The target was the small CPxCG-related zinc finger protein from Haloprofundus.

Target sequence: MDPTTGAMDPKTKRQHECAIAVPRTERDAAVELIRDDILSELTEECPECGHYATLSTYEPTFFEGRDPEKISVAFTCPSCEWPIGLNL

Starting minibinder sequence: NPSRSAFAFLSREKLEEFRSLVANTIEVVEEDIRITEEELRRAGGGEEAEELRRDLADLRRALARLNKMRRDVEAIL

All structures and changes in binding described here were predicted, not measured.

## Variant 1

Changing binder Lys14 to Arg (helix 2) and Leu66 to Tyr (helix 3) gave a predicted interface far worse than that of the starting design. Arg14 kept the salt bridge to target Asp37 but no longer packed against it. Leu66 had only grazed target Ala19 and Ile20, whereas Tyr66 hydrogen-bonded to the Ala19 backbone. The larger ring may have fitted poorly, but neither change was tested alone.

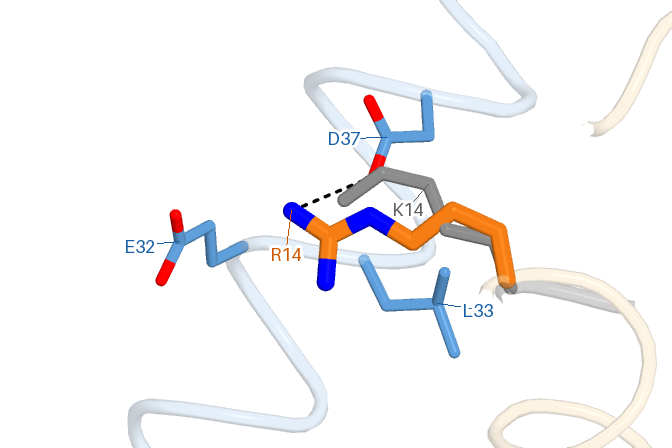
Binder Lys14 to Arg beside target Glu32, Leu33 and Asp37, with the old side chain gray, the new one orange and target residues blue. Here and below, any dashes link polar atoms that lie close in one sampled model; the text counts only contacts that most of the models share.

## Variant 2

With Phe18 to Ile and Glu39 to Leu, both in binder helix 2, the modelled complex appeared far less stable than the starting one. The binder could not be placed reliably. Phe18 had covered target Leu33, Ile34 and Ile38, while Glu39 had only brushed target Arg66, so a poorly filled hydrophobic patch seemed the likelier cause.

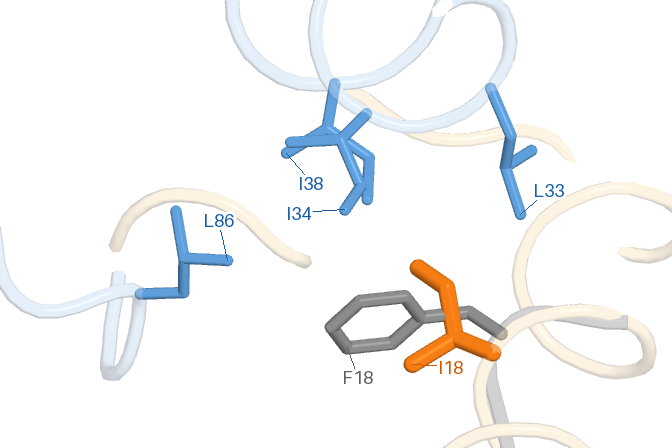
Binder Phe18 to Ile near target Leu33, Ile34, Ile38 and Leu86, with the variant laid onto the earlier pose.

## Variant 3

Predicted binding was reduced after changing binder Phe18 to Leu and Arg61 to Lys (helix 3). The pose shifted, and Leu18 retained only target Ile38 of the ring's former partners. Lys61 made no lasting contact, whereas Arg61 had formed a salt bridge with target Glu17. Either loss could have contributed.

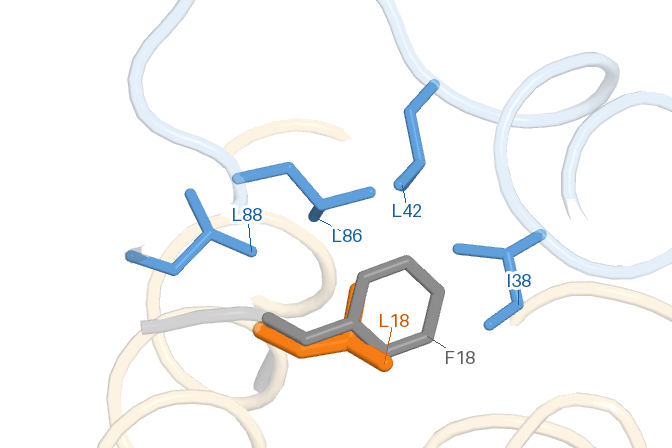
Binder Phe18 to Leu near target Ile38, Leu42, Leu86 and Leu88, with the old binder laid onto the new pose.

## Variant 4

The computed outcome for binder Leu21 to Ile (helix 2) and Met69 to Ile (helix 3) was a gain, and this variant became the current lead. Ile21 kept target Val22 and Ala30 and added Ile20, while Ile69 kept target Leu86 and added Asn87. The branched side chains may have fitted these surfaces more closely, outweighing lost packing of binder Phe18 on target Leu33 and binder Thr25 on target Ala21.

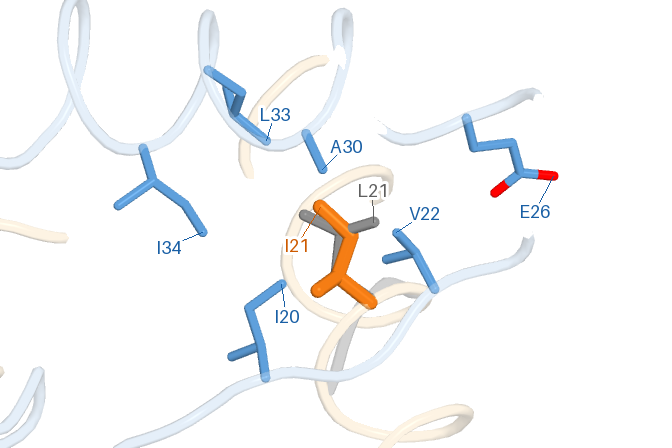
Binder Leu21 to Ile among target Ile20, Val22, Glu26, Ala30, Leu33 and Ile34.

## Variant 5

Binder Ile35 to Ser (helix 2) and Arg61 to Trp were predicted to weaken binding greatly relative to the current lead. No dependable pose emerged. Ile35 had lain against target Arg66, which a small serine would struggle to reach, and tryptophan could not replace the charge pairing of Arg61 with target Glu17.

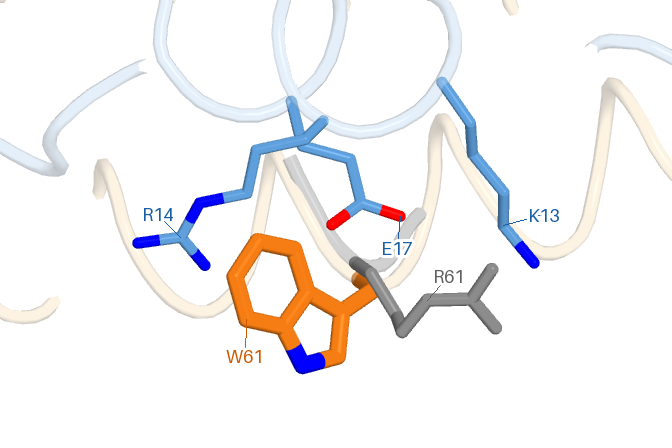
Binder Arg61 to Trp near target Lys13, Arg14 and Glu17, with the variant laid onto the earlier pose.

## Variant 6

In silico, binder Ser3 to Pro (helix 1) and Ala62 to Val (helix 3) left affinity about level with the current lead and were not kept. Position 3 remained marginal, with proline just touching target Leu88. Val62 rested on target Glu17 as alanine had, suggesting room for a little growth. The salt bridge from binder Arg61 to that glutamate disappeared without evident net cost.

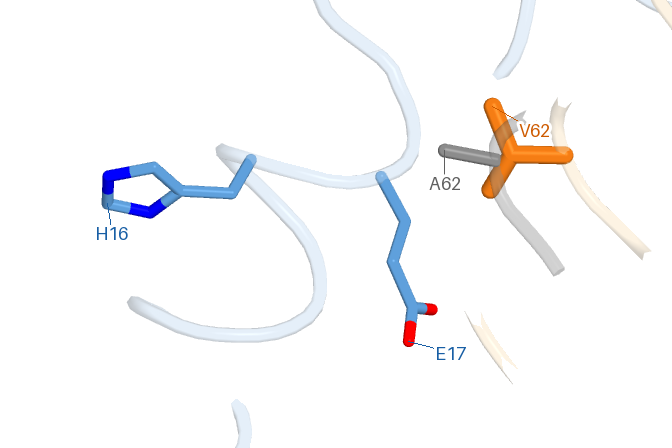
Binder Ala62 to Val beside target His16 and Glu17.

## Variant 7

Changing Glu17 to Asp and Glu39 to Ala in binder helix 2 gave a predicted interface about equal to that of the current lead, which was retained. The shorter Asp17 loosened contact with target Leu33, and Ala39 gave up a salt bridge that Glu39 had by then formed with target Arg66. Both contacts seemed dispensable, although new packing of binder Asp55 on target Met1 may have compensated.

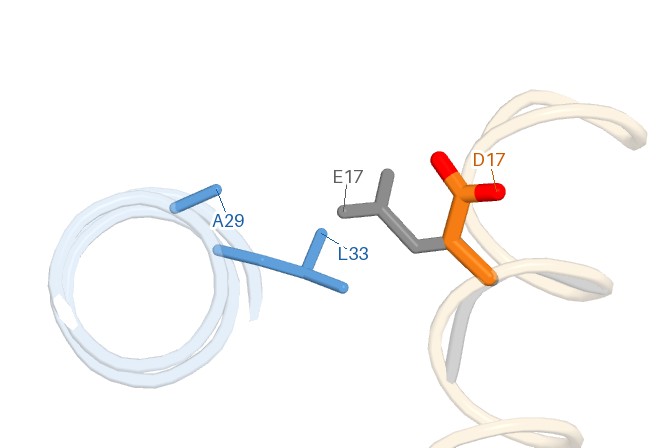
Binder Glu17 to Asp near target Ala29 and Leu33.

## Variant 8

Carrying binder Ile21 to Leu and Leu66 to Arg, the modelled complex appeared much less stable than the current lead. Leu21 kept target Ala30 but lost Ile20 and Val22. Arg66 went beyond leucine's light touch, packing on target Cys18 and hydrogen-bonding to the backbone there and at Ala19. As in variant 1, a larger residue at binder position 66 gained hydrogen bonds within a poorer design, although the reversion at 21 may have shared the blame.

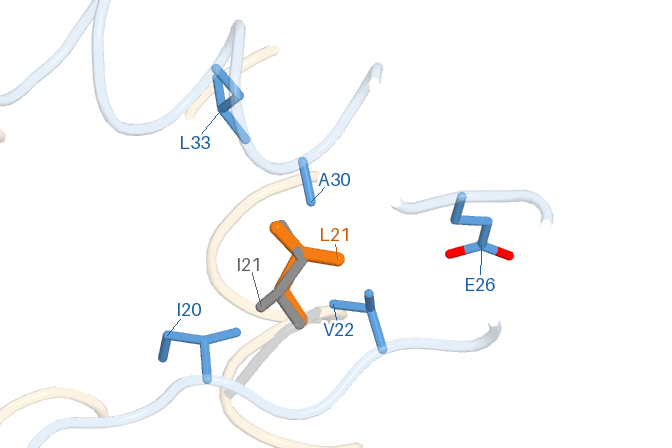
Binder Ile21 to Leu among target Ile20, Val22, Glu26, Ala30 and Leu33.

## Variant 9

Predicted binding improved after binder Glu31 to Arg (helix 2) and Asp58 to Ser (helix 3), making this the current lead. Asp58 had formed a salt bridge with target Lys13 but sat close to the like charge of target Glu17. Neutral Ser58 packed against that glutamate and hydrogen-bonded to it, plausibly replacing repulsion with attraction. Arg31 skimmed target Arg66 and Asp67, where Glu31 had made no stable contact, and its contribution was not isolated.

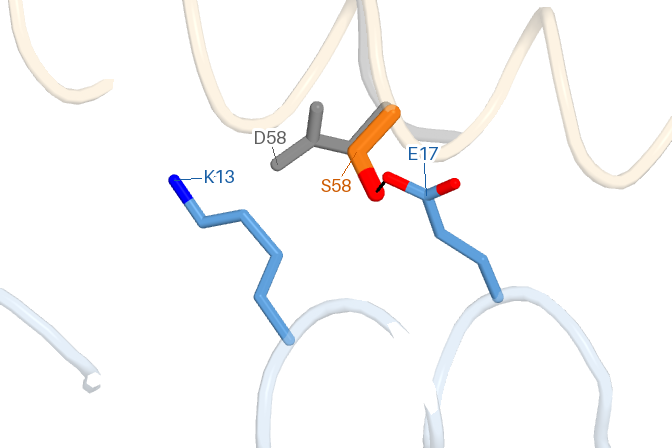
Binder Asp58 to Ser beside target Lys13 and Glu17.

## Variant 10

The computed outcome for binder Glu17 to Lys and Ile21 to Phe was essentially no change, so the current lead stood. Lys17 formed a salt bridge with target Glu26 and packed on target Leu33, which the glutamate had only grazed. Phe21 kept target Val22 and Ala30 and reached Glu26 and Leu33, but lost Ile20. The two changes may have offset each other.

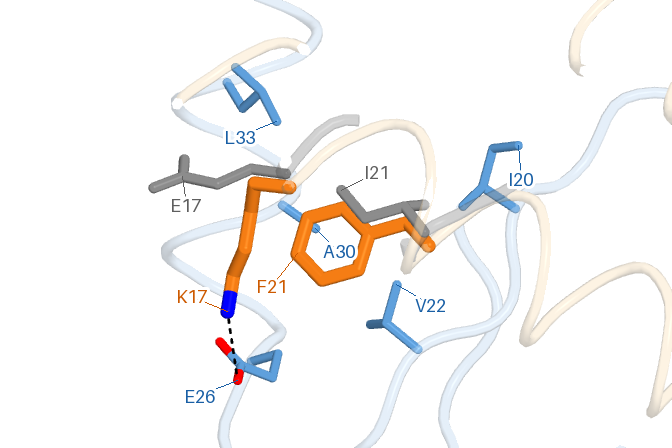
Binder Ile21 to Phe and Glu17 to Lys near target Ile20, Val22, Glu26, Ala30 and Leu33.

## Variant 11

Binder Ala6 to Pro (helix 1) and Arg61 to Gln weakened predicted binding relative to the current lead. Pro6 extended alanine's contact with target Leu42 to Ile38 and Leu88, while Gln61 reduced the salt bridge with target Glu17 to a glancing contact. The lost charge or proline's strain on the helix could have been responsible.

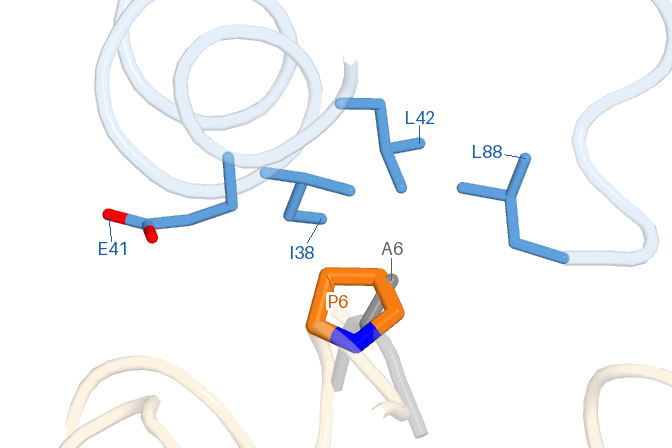
Binder Ala6 to Pro near target Ile38, Glu41, Leu42 and Leu88.

## Variant 12

In silico, binder Leu10 to Ala (the loop after helix 1) and Glu51 to Met (helix 3) scarcely altered affinity and were not carried forward. Ala10 largely withdrew from target Asp37 and Ile38, against which leucine had packed. Met51 exchanged a faint contact with target Gly6 for packing on target Met1, and binder Phe7 gained target Leu88, perhaps balancing the loss.

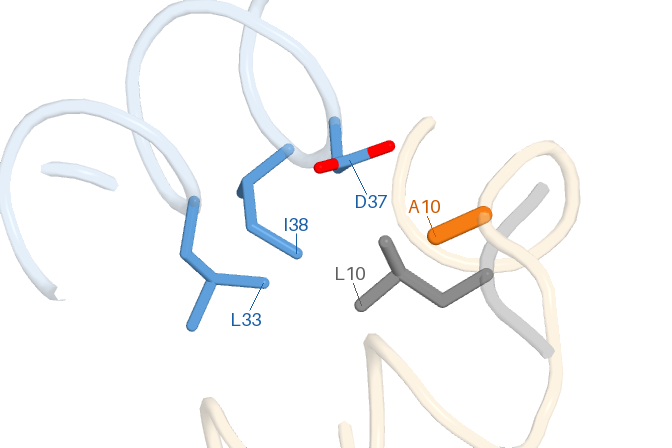
Binder Leu10 to Ala beside target Leu33, Asp37 and Ile38.

## Variant 13

Changing Ser58 to Met and Ala62 to Asn in binder helix 3 gave a predicted interface far worse than that of the current lead. The pose shifted, and both positions left target Glu17, with Met58 settling on target Thr43 and Tyr52 and Asn62 on target Leu42. The salt bridge from binder Asp32 to target Arg66 also broke. The new side chains may have been too large for the original site.

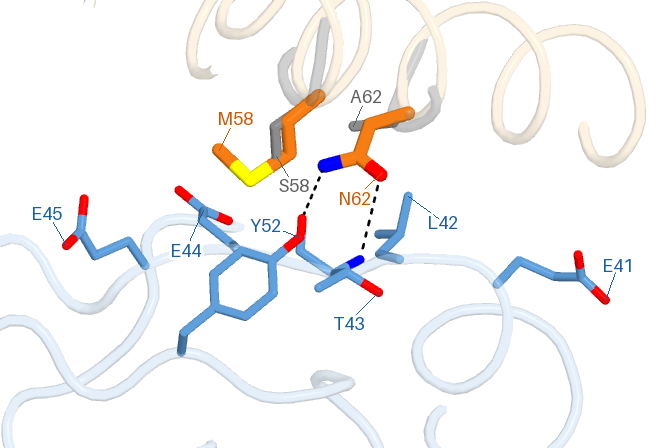
Binder Ser58 to Met and Ala62 to Asn near target Glu41 through Glu45 and Tyr52, with the old binder laid onto the new pose.

## Variant 14

With binder Glu39 to Asp and Arg65 to Tyr (helix 3), the modelled complex appeared about as stable as the current lead, which was kept. Asp39 lost the salt bridge to target Arg66. Tyr65 removed a like-charge approach to target Arg14, still packed on target Gly85 and Asn87, and traded a hydrogen bond with Asn87 for packing and backbone hydrogen bonds at target Cys18 and Leu86. This site seemed to accept either large polar side chain.

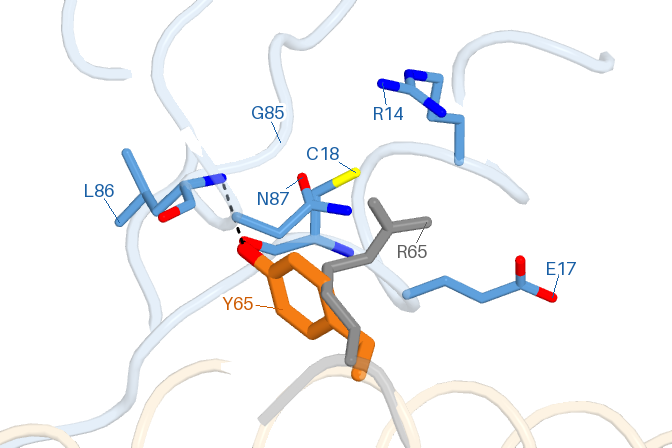
Binder Arg65 to Tyr among target Arg14, Glu17, Cys18, Gly85, Leu86 and Asn87.

## Variant 15

Predicted binding fell sharply from the current lead after binder Asn24 to Arg (helix 2) and Ser58 to Phe. The position of the binder became uncertain. Asn24 had hydrogen-bonded to target Lys70 and the backbone of target Ala21, so arginine would have brought positive charge near that lysine. Phenylalanine was probably too bulky beside target Glu17 and could not supply serine's hydrogen bond.

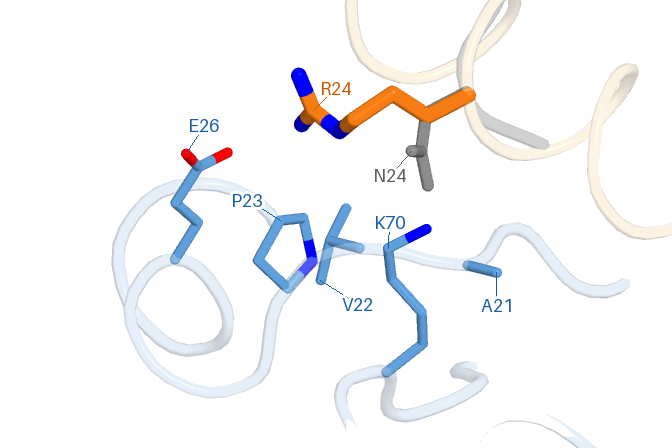
Binder Asn24 to Arg near target Ala21, Val22, Pro23, Glu26 and Lys70, with the variant laid onto the earlier pose.

## Variant 16

The computed outcome for binder Glu39 to Asp and Ala62 to Leu was a large loss against the current lead. Asp39 no longer held target Arg66, but the same change had been tolerated in variant 14, which pointed to Leu62. Although it still rested on target Glu17, binder Ala6 and Phe7 lost their packing on target Leu42 and Ile38, respectively. The added bulk may have disturbed the seating of helix 1.

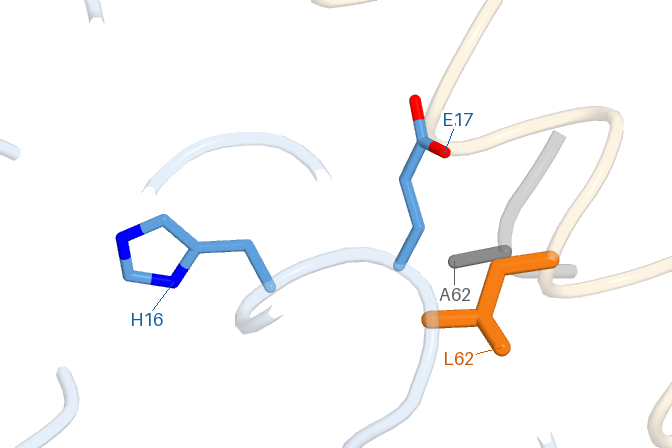
Binder Ala62 to Leu beside target His16 and Glu17.

## Variant 17

Binder Phe9 to Met (helix 1) and Glu17 to Lys improved predicted binding over the current lead, and both were kept. Met9 packed on target Glu41 as phenylalanine had. Lys17 again paired with target Glu26 and lay against target Leu33, while binder Pro2 and Ser3 gained contacts along target Leu86 to Leu88. The charge reversal plausibly helped, but it had brought no net gain alongside Phe21, so it could not be given sole credit.

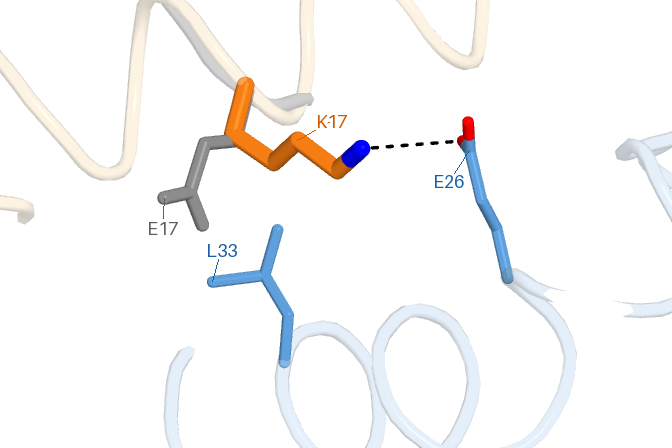
Binder Glu17 to Lys beside target Glu26 and Leu33.

## Final design and target preferences

Variant 17 was the best design overall, with a confidently modelled interface and predicted binding far better than at the start. It carried Leu21 to Ile, Met69 to Ile, Glu31 to Arg, Asp58 to Ser, Phe9 to Met and Glu17 to Lys.

Final sequence: NPSRSAFAMLSREKLEKFRSIVANTIEVVERDIRITEEELRRAGGGEEAEELRRDLASLRRALARLNKIRRDVEAIL

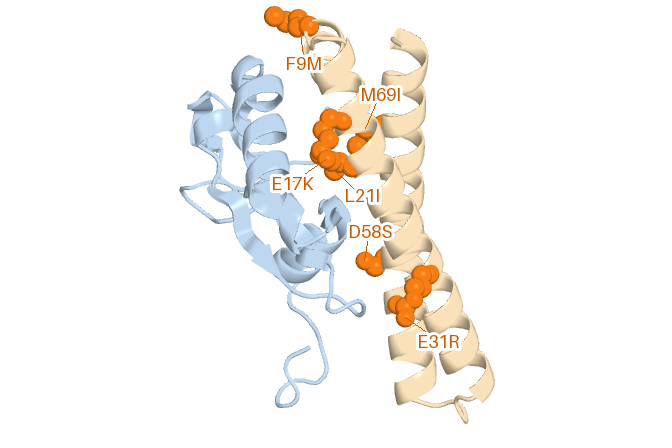
The final complex, with the target pale blue, the binder pale orange and side chains that differ from the start shown as orange spheres.

Because changes came in pairs, preferences at single positions remained inferences. The predictions favored hydrophobic packing by binder Phe18 on target Ile34, Ile38 and Leu86, by binder Ile21 on target Ile20, Val22 and Ala30, and by binder Ile69 on target Leu86 and Asn87. Around these, they favored binder Lys14 at target Asp37, Lys17 at target Glu26, Asn24 at target Ala21 and Lys70, and Ile35 against target Arg66. Facing target Glu17, the preferred binder residues were a small hydrogen-bond donor at 58, arginine at 61, and alanine or valine at 62.

Binder positions 3, 10, 39, 51 and 65 tolerated some change. The predictions argued against replacing binder Phe18 with smaller aliphatic residues, replacing Arg61, adding bulk at 58 or 66, and placing leucine or asparagine at 62, even where the new side chain made contacts of its own.